Engineer: The target is a Gammaproteobacterial flagellar basal body-associated FliL family protein. Its site mixes greasy side chains, charges and exposed backbone, so how does a nanobody satisfy them all?

The target sequence is YVQVRIDIMVMSQQDLSVVEHHQPLIRDAVIELLSKQTEDTLKSLSGREDLRKTLVTTLNETLLPETGKTIIADLLFTKYLYQ

The starting nanobody, numbered sequentially, is DVQLVESGGGLVQAGGSLRVSCAASGRTSSIYLMGWFRQAPGKEREFVAAILWNLGRTYYADSVKGRFTISRDSAKNTVYLQMNSLKPEDTAVYYCAASLRRSGLTLGSSPTYEYWGQGTQVTVSS

Structure prediction before any mutation:
């Protein structure tokens, strides 16, 4: 399995508040996406970069019904351990 | 402990281009994020662009996407803003800003940035 820590980057303080308000929804979406990844994807540097891009897209799509806009500018893996 | 000095502002015709620069000195090895903001008379300071120093990832306000490019020269501790297809509404004082902290990643929020330059005037004539 893999342990990840993610910092979500937004443009404004208002957008940050929206992310904080929807943390359970975001957490569930992250867990679901990670559960669908292959071991090879999770272990490779190119797979990690693809995962980062896919997470940004997925989280923005998840939040779009709630927010009406794309609010997540980027995200950073601050911890990424595969065991 | 970081000093920021902007240069390269000036007067330019609409449709023209201009590059502004920001040189950083002091504890530059600790810089995490650098950005550009601008303030027109009577308006609030607004975000223009930012760059993550080590990763090189760039971010832009919607109003400048496709026209402005932020870049860096890490050897010179300098950040650039290339401004193309300039419009009169781009007229403002342009400020360079830096953050040494990794937390509080609200890229377009002034409080995220701990250090600020004096500003350089950009004037776009019609």
């Amino acid at each position: 399995y893999v342990q990840v820590r993610i910092d979500i980057m937004v443009m404004s303080q208002q957008d940050l508040s929206v992310v904080e308000h929807h943390q359970p929804l975001i957490r569930d979406a992250v867990i679901e996406l990670l559960s669908k990844q292959t071991e090879d994807t999770l272990k490779s540097l190119s797979g990690r970069e693809d995962l980062r891009k896919t997470l940004v897209t997925t989280l923005n799509e998840t939040l779009l019904p709630e927010t009406g806009k794309t609010i997540i500018a980027d995200l950073l893996f601050t911890k990424y351990l595969y065991q | 402990d970081v000093q920021l000095v902007e240069s390269g502002g000036g007067l330019v015709q609409a449709g023209g281009s201009l590059r502004v620069s920001c040189a950083a000195s002091g504890r530059t090895s600790s810089i995490y994020l650098m950005g550009w903001f601008r303030q027109a008379p009577g308006k609030e300071r607004e975000f223009v662009a930012a760059i993550l120093w080590n990763l090189g990832r760039t971010y832009y306000a919607d109003s400048v996407k496709g026209r402005f490019t932020i870049s860096r020269d890490s050897a010179k501790n300098t950040v650039y803003l290339q401004m193309n297809s300039l419009k009169p509404e781009d007229t403002a004082v342009y400020y360079c800003a830096a953050s040494l902290r990794r937390s509080g990643l609200t890229l377009g929020s002034s409080p995220t940035y701990e250090y600020w330059g004096q500003g350089t005037q950009v004037t776009v004539s019609s």

Analyst: Initially, CDR3 hydrogen-bonds to the backbone of target V10 and M11, while CDR2 meets the acidic E49 and D74. All structures and outcomes here are computed predictions, unverified by measurement.

Engineer: In the first trial, do L52->I and R57->Y in CDR2 weaken or strengthen predicted association?

Analyst: They weaken it greatly, leaving no reliable pose. Binder L52 rests on target M9, and R57 forms salt bridges with E49 and D74. Neutral tyrosine cannot make those bridges, a plausible cause, though both replacements come together.

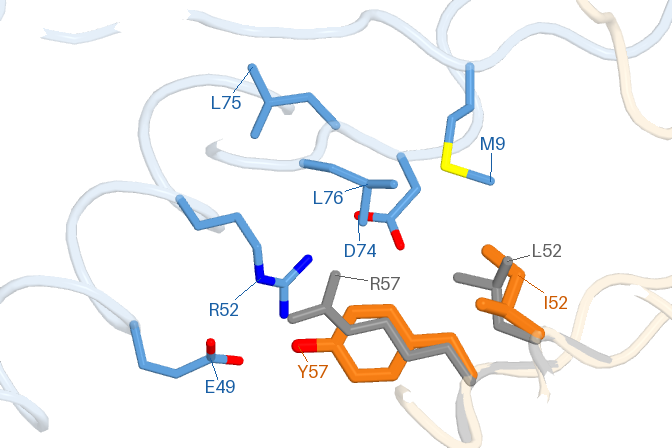
R57->Y and L52->I are overlaid on the earlier pose near target M9, E49 and D74, with old side chains gray, new ones orange and target residues blue. Each close-up shows one of several predicted models, with close polar atoms joined by dashes; the description keeps to bonds found in a majority of the models.

Engineer: Gain, loss or no change from L52->I with L105->G in CDR3?

Analyst: Essentially no predicted change, so the template, our best design so far, stays. The pose shifts: I52 meets target A73 and D74, R57 loses its D74 bridge, and G105 bonds to the backbone of I8 as well as V10. New contacts may offset lost ones.

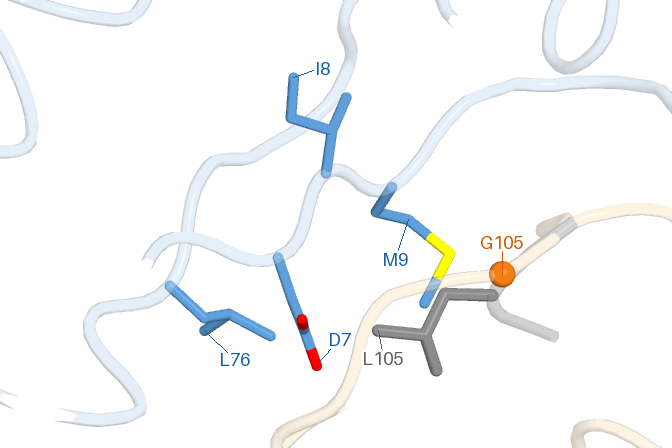
L105->G is shown near target D7, I8 and M9.

Engineer: Label L52->V with Y59->L, both in CDR2, as gain, loss or neutral.

Analyst: A large predicted loss, with no dependable placement. Binder Y59 lies against target A73 and D74 and hydrogen-bonds to the latter. Leucine lacks that hydroxyl, and valine shortens the side chain facing M9; either could matter.

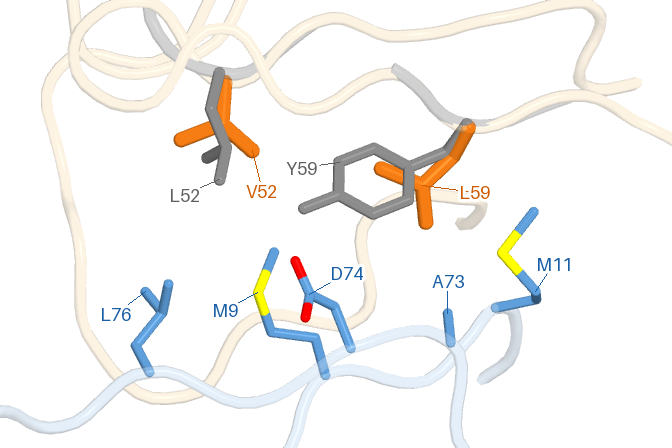
Y59->L and L52->V are overlaid on the earlier pose near target M9, A73 and D74.

Engineer: Do Y32->F in CDR1 and S103->R in CDR3 weaken or strengthen association?

Analyst: They strengthen it in the model, and both enter the template. Y32 only grazes target L76, whereas the greasier F32 settles against it. S103 has no lasting contact, but R103 reaches target D7, albeit near the positive R5. Either replacement could be responsible.

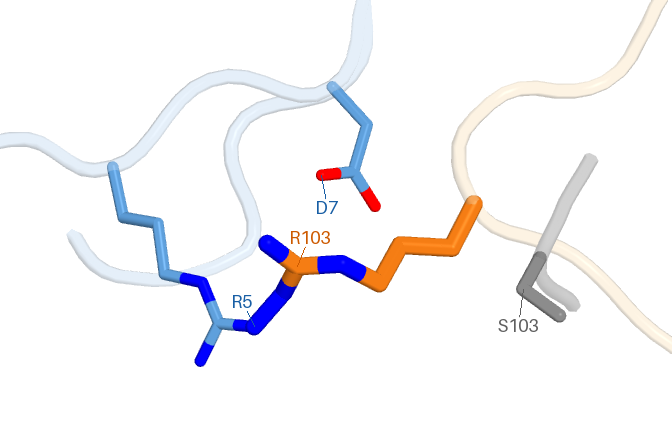
S103->R is shown with target R5 and D7.

Engineer: Gain, loss or no change from L55->A and R57->A in CDR2?

Analyst: A large predicted loss, and no trustworthy pose. L55 only brushes target L76, but R57 bridges E49 and D74 and bonds to the L75 backbone. Alanine supplies neither its reach nor its charge, making R57->A the likelier cause.

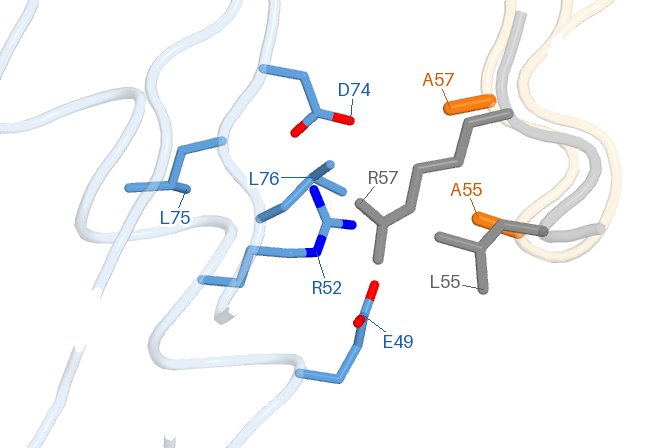
R57->A and L55->A are shown near target E49, D74, L75 and L76.

Engineer: How would you label R103->S, L105->V and L107->S in CDR3?

Analyst: A large predicted loss, without a settled pose. In the template, R103 touches target D7, both leucines cover M9, and L107 also covers M11. Smaller side chains, especially a polar serine at 107, probably leave those methionines poorly buried.

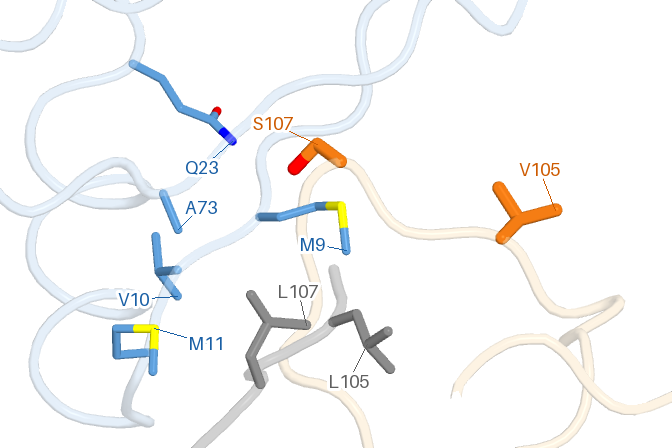
L107->S and L105->V are overlaid on the earlier pose near target M9, V10 and M11.

Engineer: Do Y59->W in CDR2, with R103->N and S109->T in CDR3, weaken or strengthen association?

Analyst: They sharply weaken predicted association, and no convincing pose emerges. Tryptophan replaces the hydroxyl that bonds to target D74 with a bulkier ring system, while asparagine shortens the reach toward D7. S109 only skims M11, but the effects cannot be separated.

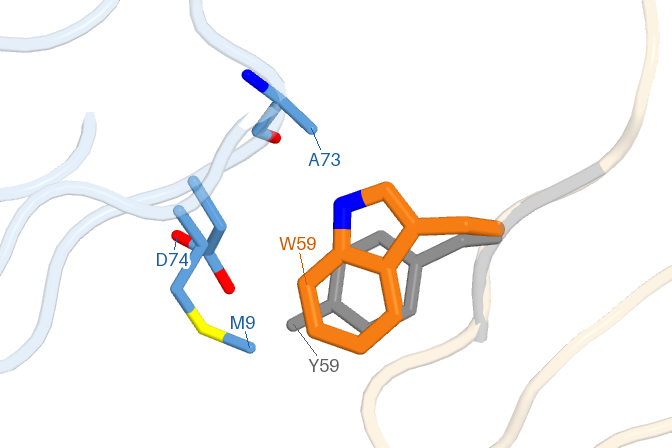
Y59->W is overlaid on the earlier pose near target M9, A73 and D74.

Engineer: Gain, loss or no change from Y59->I with T106->F in CDR3?

Analyst: A large predicted loss, with the placement uncertain. Isoleucine cannot keep the side-chain hydrogen bond to target D74. Binder T106 nestles among target V10, S12 and helical L16, where a phenyl ring may be too big.

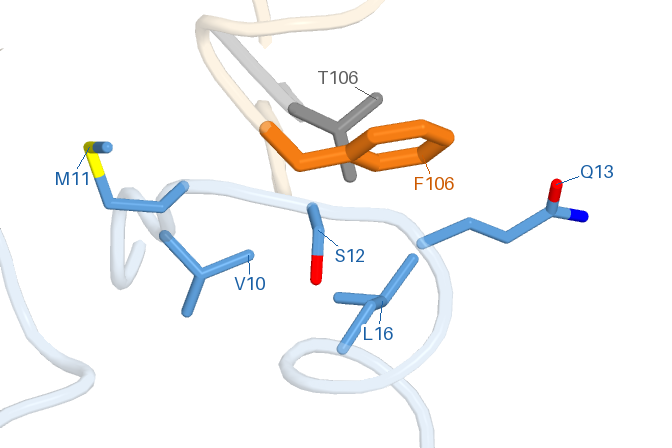
T106->F is shown near target V10, S12 and L16.

Engineer: Label L107->F in CDR3 as gain, loss or neutral.

Analyst: A predicted gain, and it joins the template. Phenylalanine keeps leucine's contacts with target M9 and M11 and its backbone bond to V10, and adds packing against V10 and A73. The broader ring appears to fill this hydrophobic patch better, even though R57 loses its E49 bridge and R103 leaves D7.

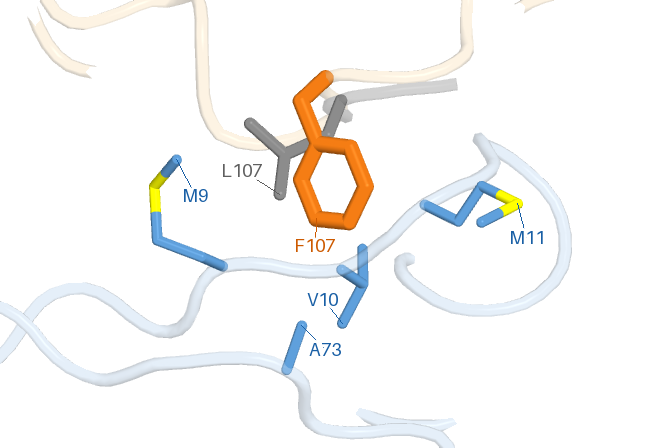
L107->F is shown with target M9, V10, M11 and A73.

Engineer: Do L52->Y and R57->Y weaken or strengthen association?

Analyst: They weaken it greatly in the prediction, which finds no reliable pose. Binder L52 now only lightly touches target M9, D74 and L76, while R57 still bridges D74. The tyrosines remove that charge pair and may crowd CDR2.

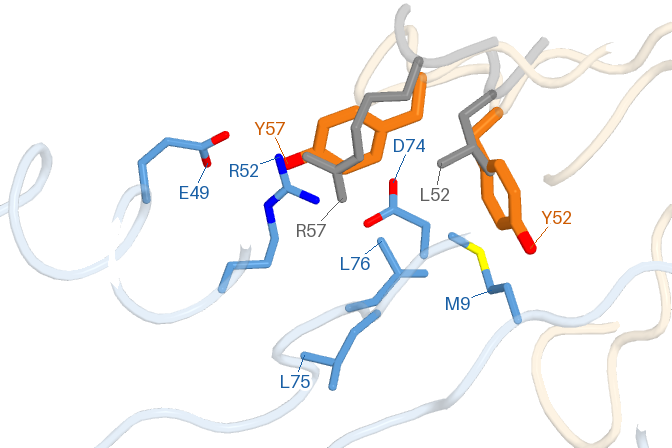
R57->Y and L52->Y are shown near target M9, R52, D74 and L76.

Engineer: Gain, loss or no change from L100->R and T106->V in CDR3?

Analyst: A predicted gain, and both carry forward. Neither residue at 100 holds a target contact. Valine swaps threonine's hydroxyl for a methyl, keeping target S12 and L16 and regaining V10. That suits a largely nonpolar niche, though an indirect contribution from R100 remains possible.

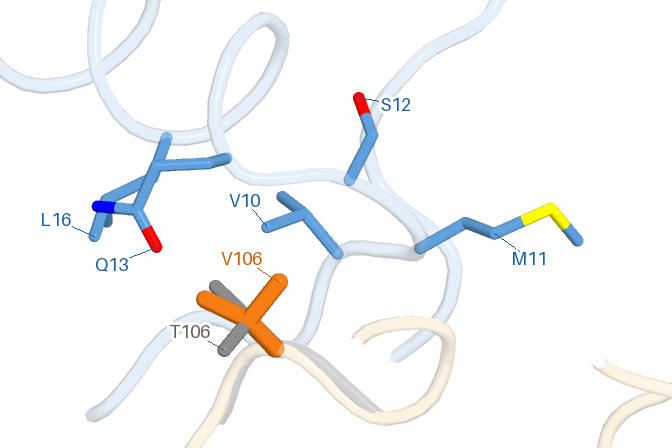
T106->V is shown with target V10, S12 and L16.

Engineer: What label fits R57->S with F107->Y?

Analyst: A large predicted loss. S57 hydrogen-bonds to target D74 but gives up the salt bridge and the packing against D74 and R52. Y107 keeps phenylalanine's contacts, while V106 loses V10. The missing arginine is a likely cause, though a hydroxyl in the hydrophobic patch may also cost something.

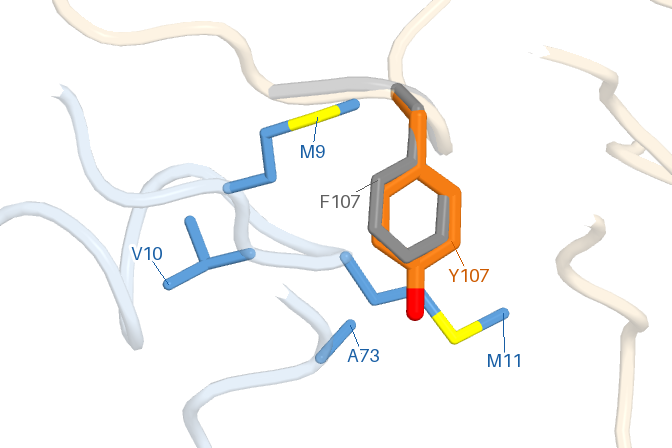
F107->Y is shown with target M9, V10, M11 and A73.

Engineer: Do Y59->N and L105->Q weaken or strengthen association?

Analyst: They greatly weaken modelled association. N59 touches target M11, giving up tyrosine's contacts with M9, A73 and D74, hydrogen bond included. Q105 keeps M9 and the V10 backbone bond and trades D7 for I8, so the larger disruption appears to lie at 59.

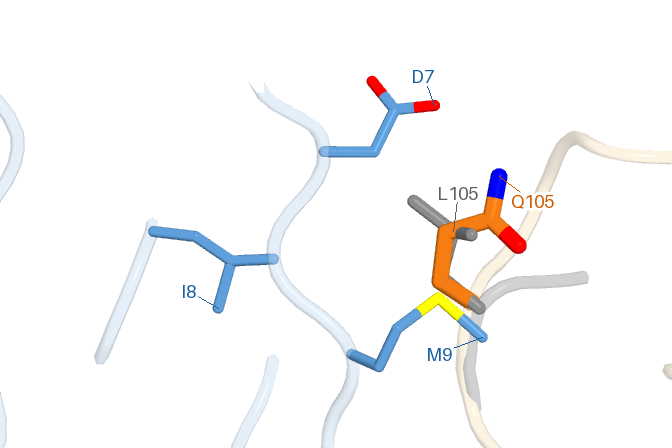
L105->Q is shown near target D7, I8 and M9.

Engineer: Gain, loss or no change from L52->K, Y59->R and L105->I?

Analyst: A large predicted loss, despite new salt bridges from K52 to target D74 and from R103 to D7. R59 bonds to the A73 backbone instead of D74, and I105 keeps M9 and the V10 bond. Added charge apparently cannot replace tyrosine's fit, and three positive side chains in CDR2 may repel one another.

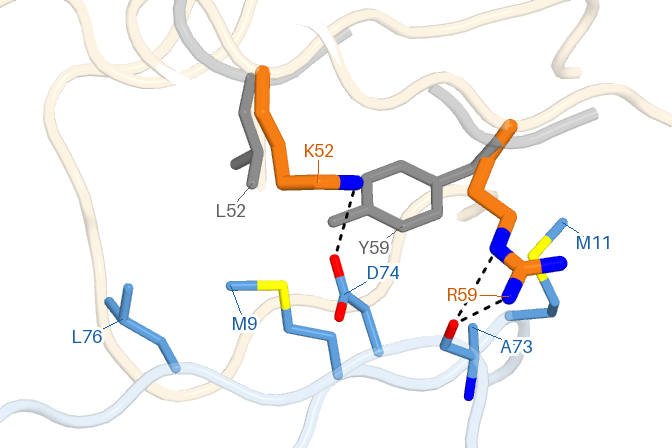
Y59->R and L52->K are shown near target M9, M11, A73 and D74.

Engineer: Label R57->Y alone as gain, loss or neutral.

Analyst: A large predicted loss, with no credible pose. This isolates the position: arginine lies against target R52, despite their like charges, and bridges D74. Its long, positive side chain seems to supply something an aromatic ring cannot, which could also explain the earlier trials containing R57->Y.

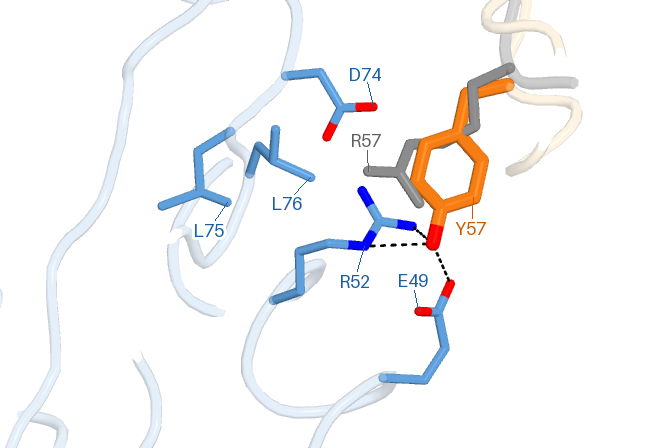
R57->Y is shown near target E49, R52 and D74.

Engineer: Do L105->I, S110->T and P111->E in CDR3 weaken or strengthen association?

Analyst: They strengthen predicted association, and all enter the template. I105 keeps target M9 and the V10 backbone bond but releases D7, which R103 now bridges. Y59 loses M9, and F107 its packing on V10. The bridge, also seen in the earlier I105 variant, may help, but positions 110 and 111, without steady contacts before or after, could act through loop shape.

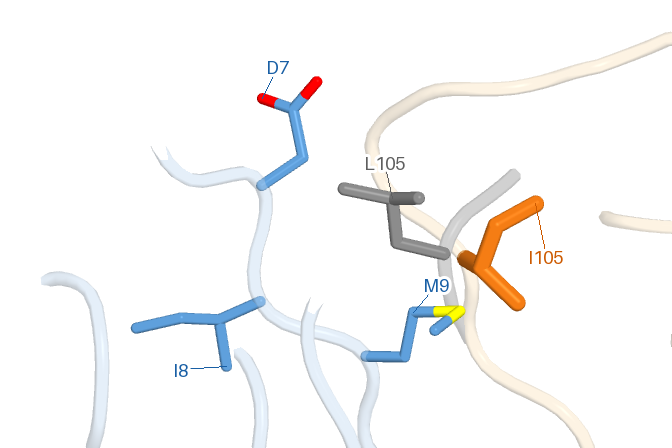
L105->I is shown near target D7, I8 and M9.

Engineer: Gain, loss or no change from V106->P?

Analyst: A predicted loss, so valine stays. Proline keeps target S12 and L16 but exchanges V10 for Q13, while Y59 regains M9 and F107 regains V10. These contacts do not clearly explain the result; proline may strain a loop that pairs with the target's backbone.

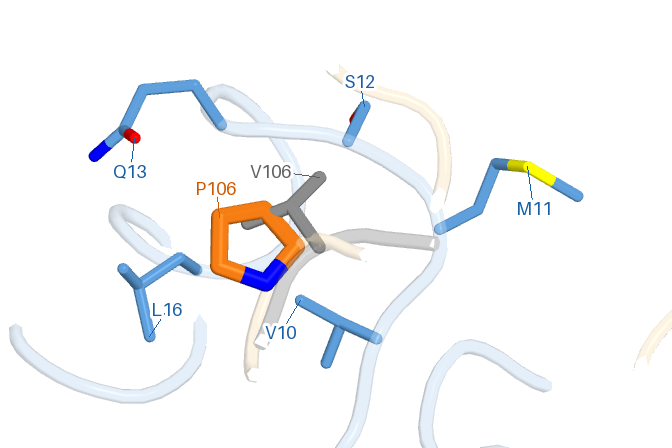
V106->P is shown near target V10, S12, Q13 and L16.

Engineer: Which design is best overall, and what does this target want?

Analyst: The best carries Y32->F, L100->R, S103->R, L105->I, T106->V, L107->F, S110->T and P111->E. It is predicted to bind far better than the start, with a confidently modelled interface.

Its sequence is DVQLVESGGGLVQAGGSLRVSCAASGRTSSIFLMGWFRQAPGKEREFVAAILWNLGRTYYADSVKGRFTISRDSAKNTVYLQMNSLKPEDTAVYYCAASRRRRGIVFGSTETYEYWGQGTQVTVSS

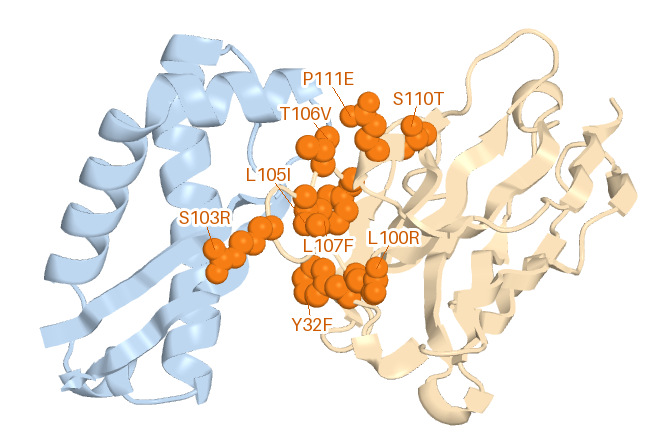
The final complex shows the target in pale blue, the binder in pale orange and the changed side chains as orange spheres.

Analyst: The predictions favor a CDR3 whose backbone at 105, 107 and 108 pairs with target V10 and M11, surrounded by hydrophobic side chains. Binder F107 covers M9, M11 and A73, I105 and L52 meet M9, framework F47 meets M11, and compact V106 fits beside L16. F32 rests on L76, and R103 pairs with D7.

In CDR2, they favor arginine at 57, bridging target D74 and E49, and tyrosine at 59, hydrogen-bonding to D74. Every variant replacing either fares far worse, though only R57->Y appears alone. Avoid proline at 106 and, on less direct evidence, a bulky ring at 106, polar side chains at 107 or extra positive charge in CDR2.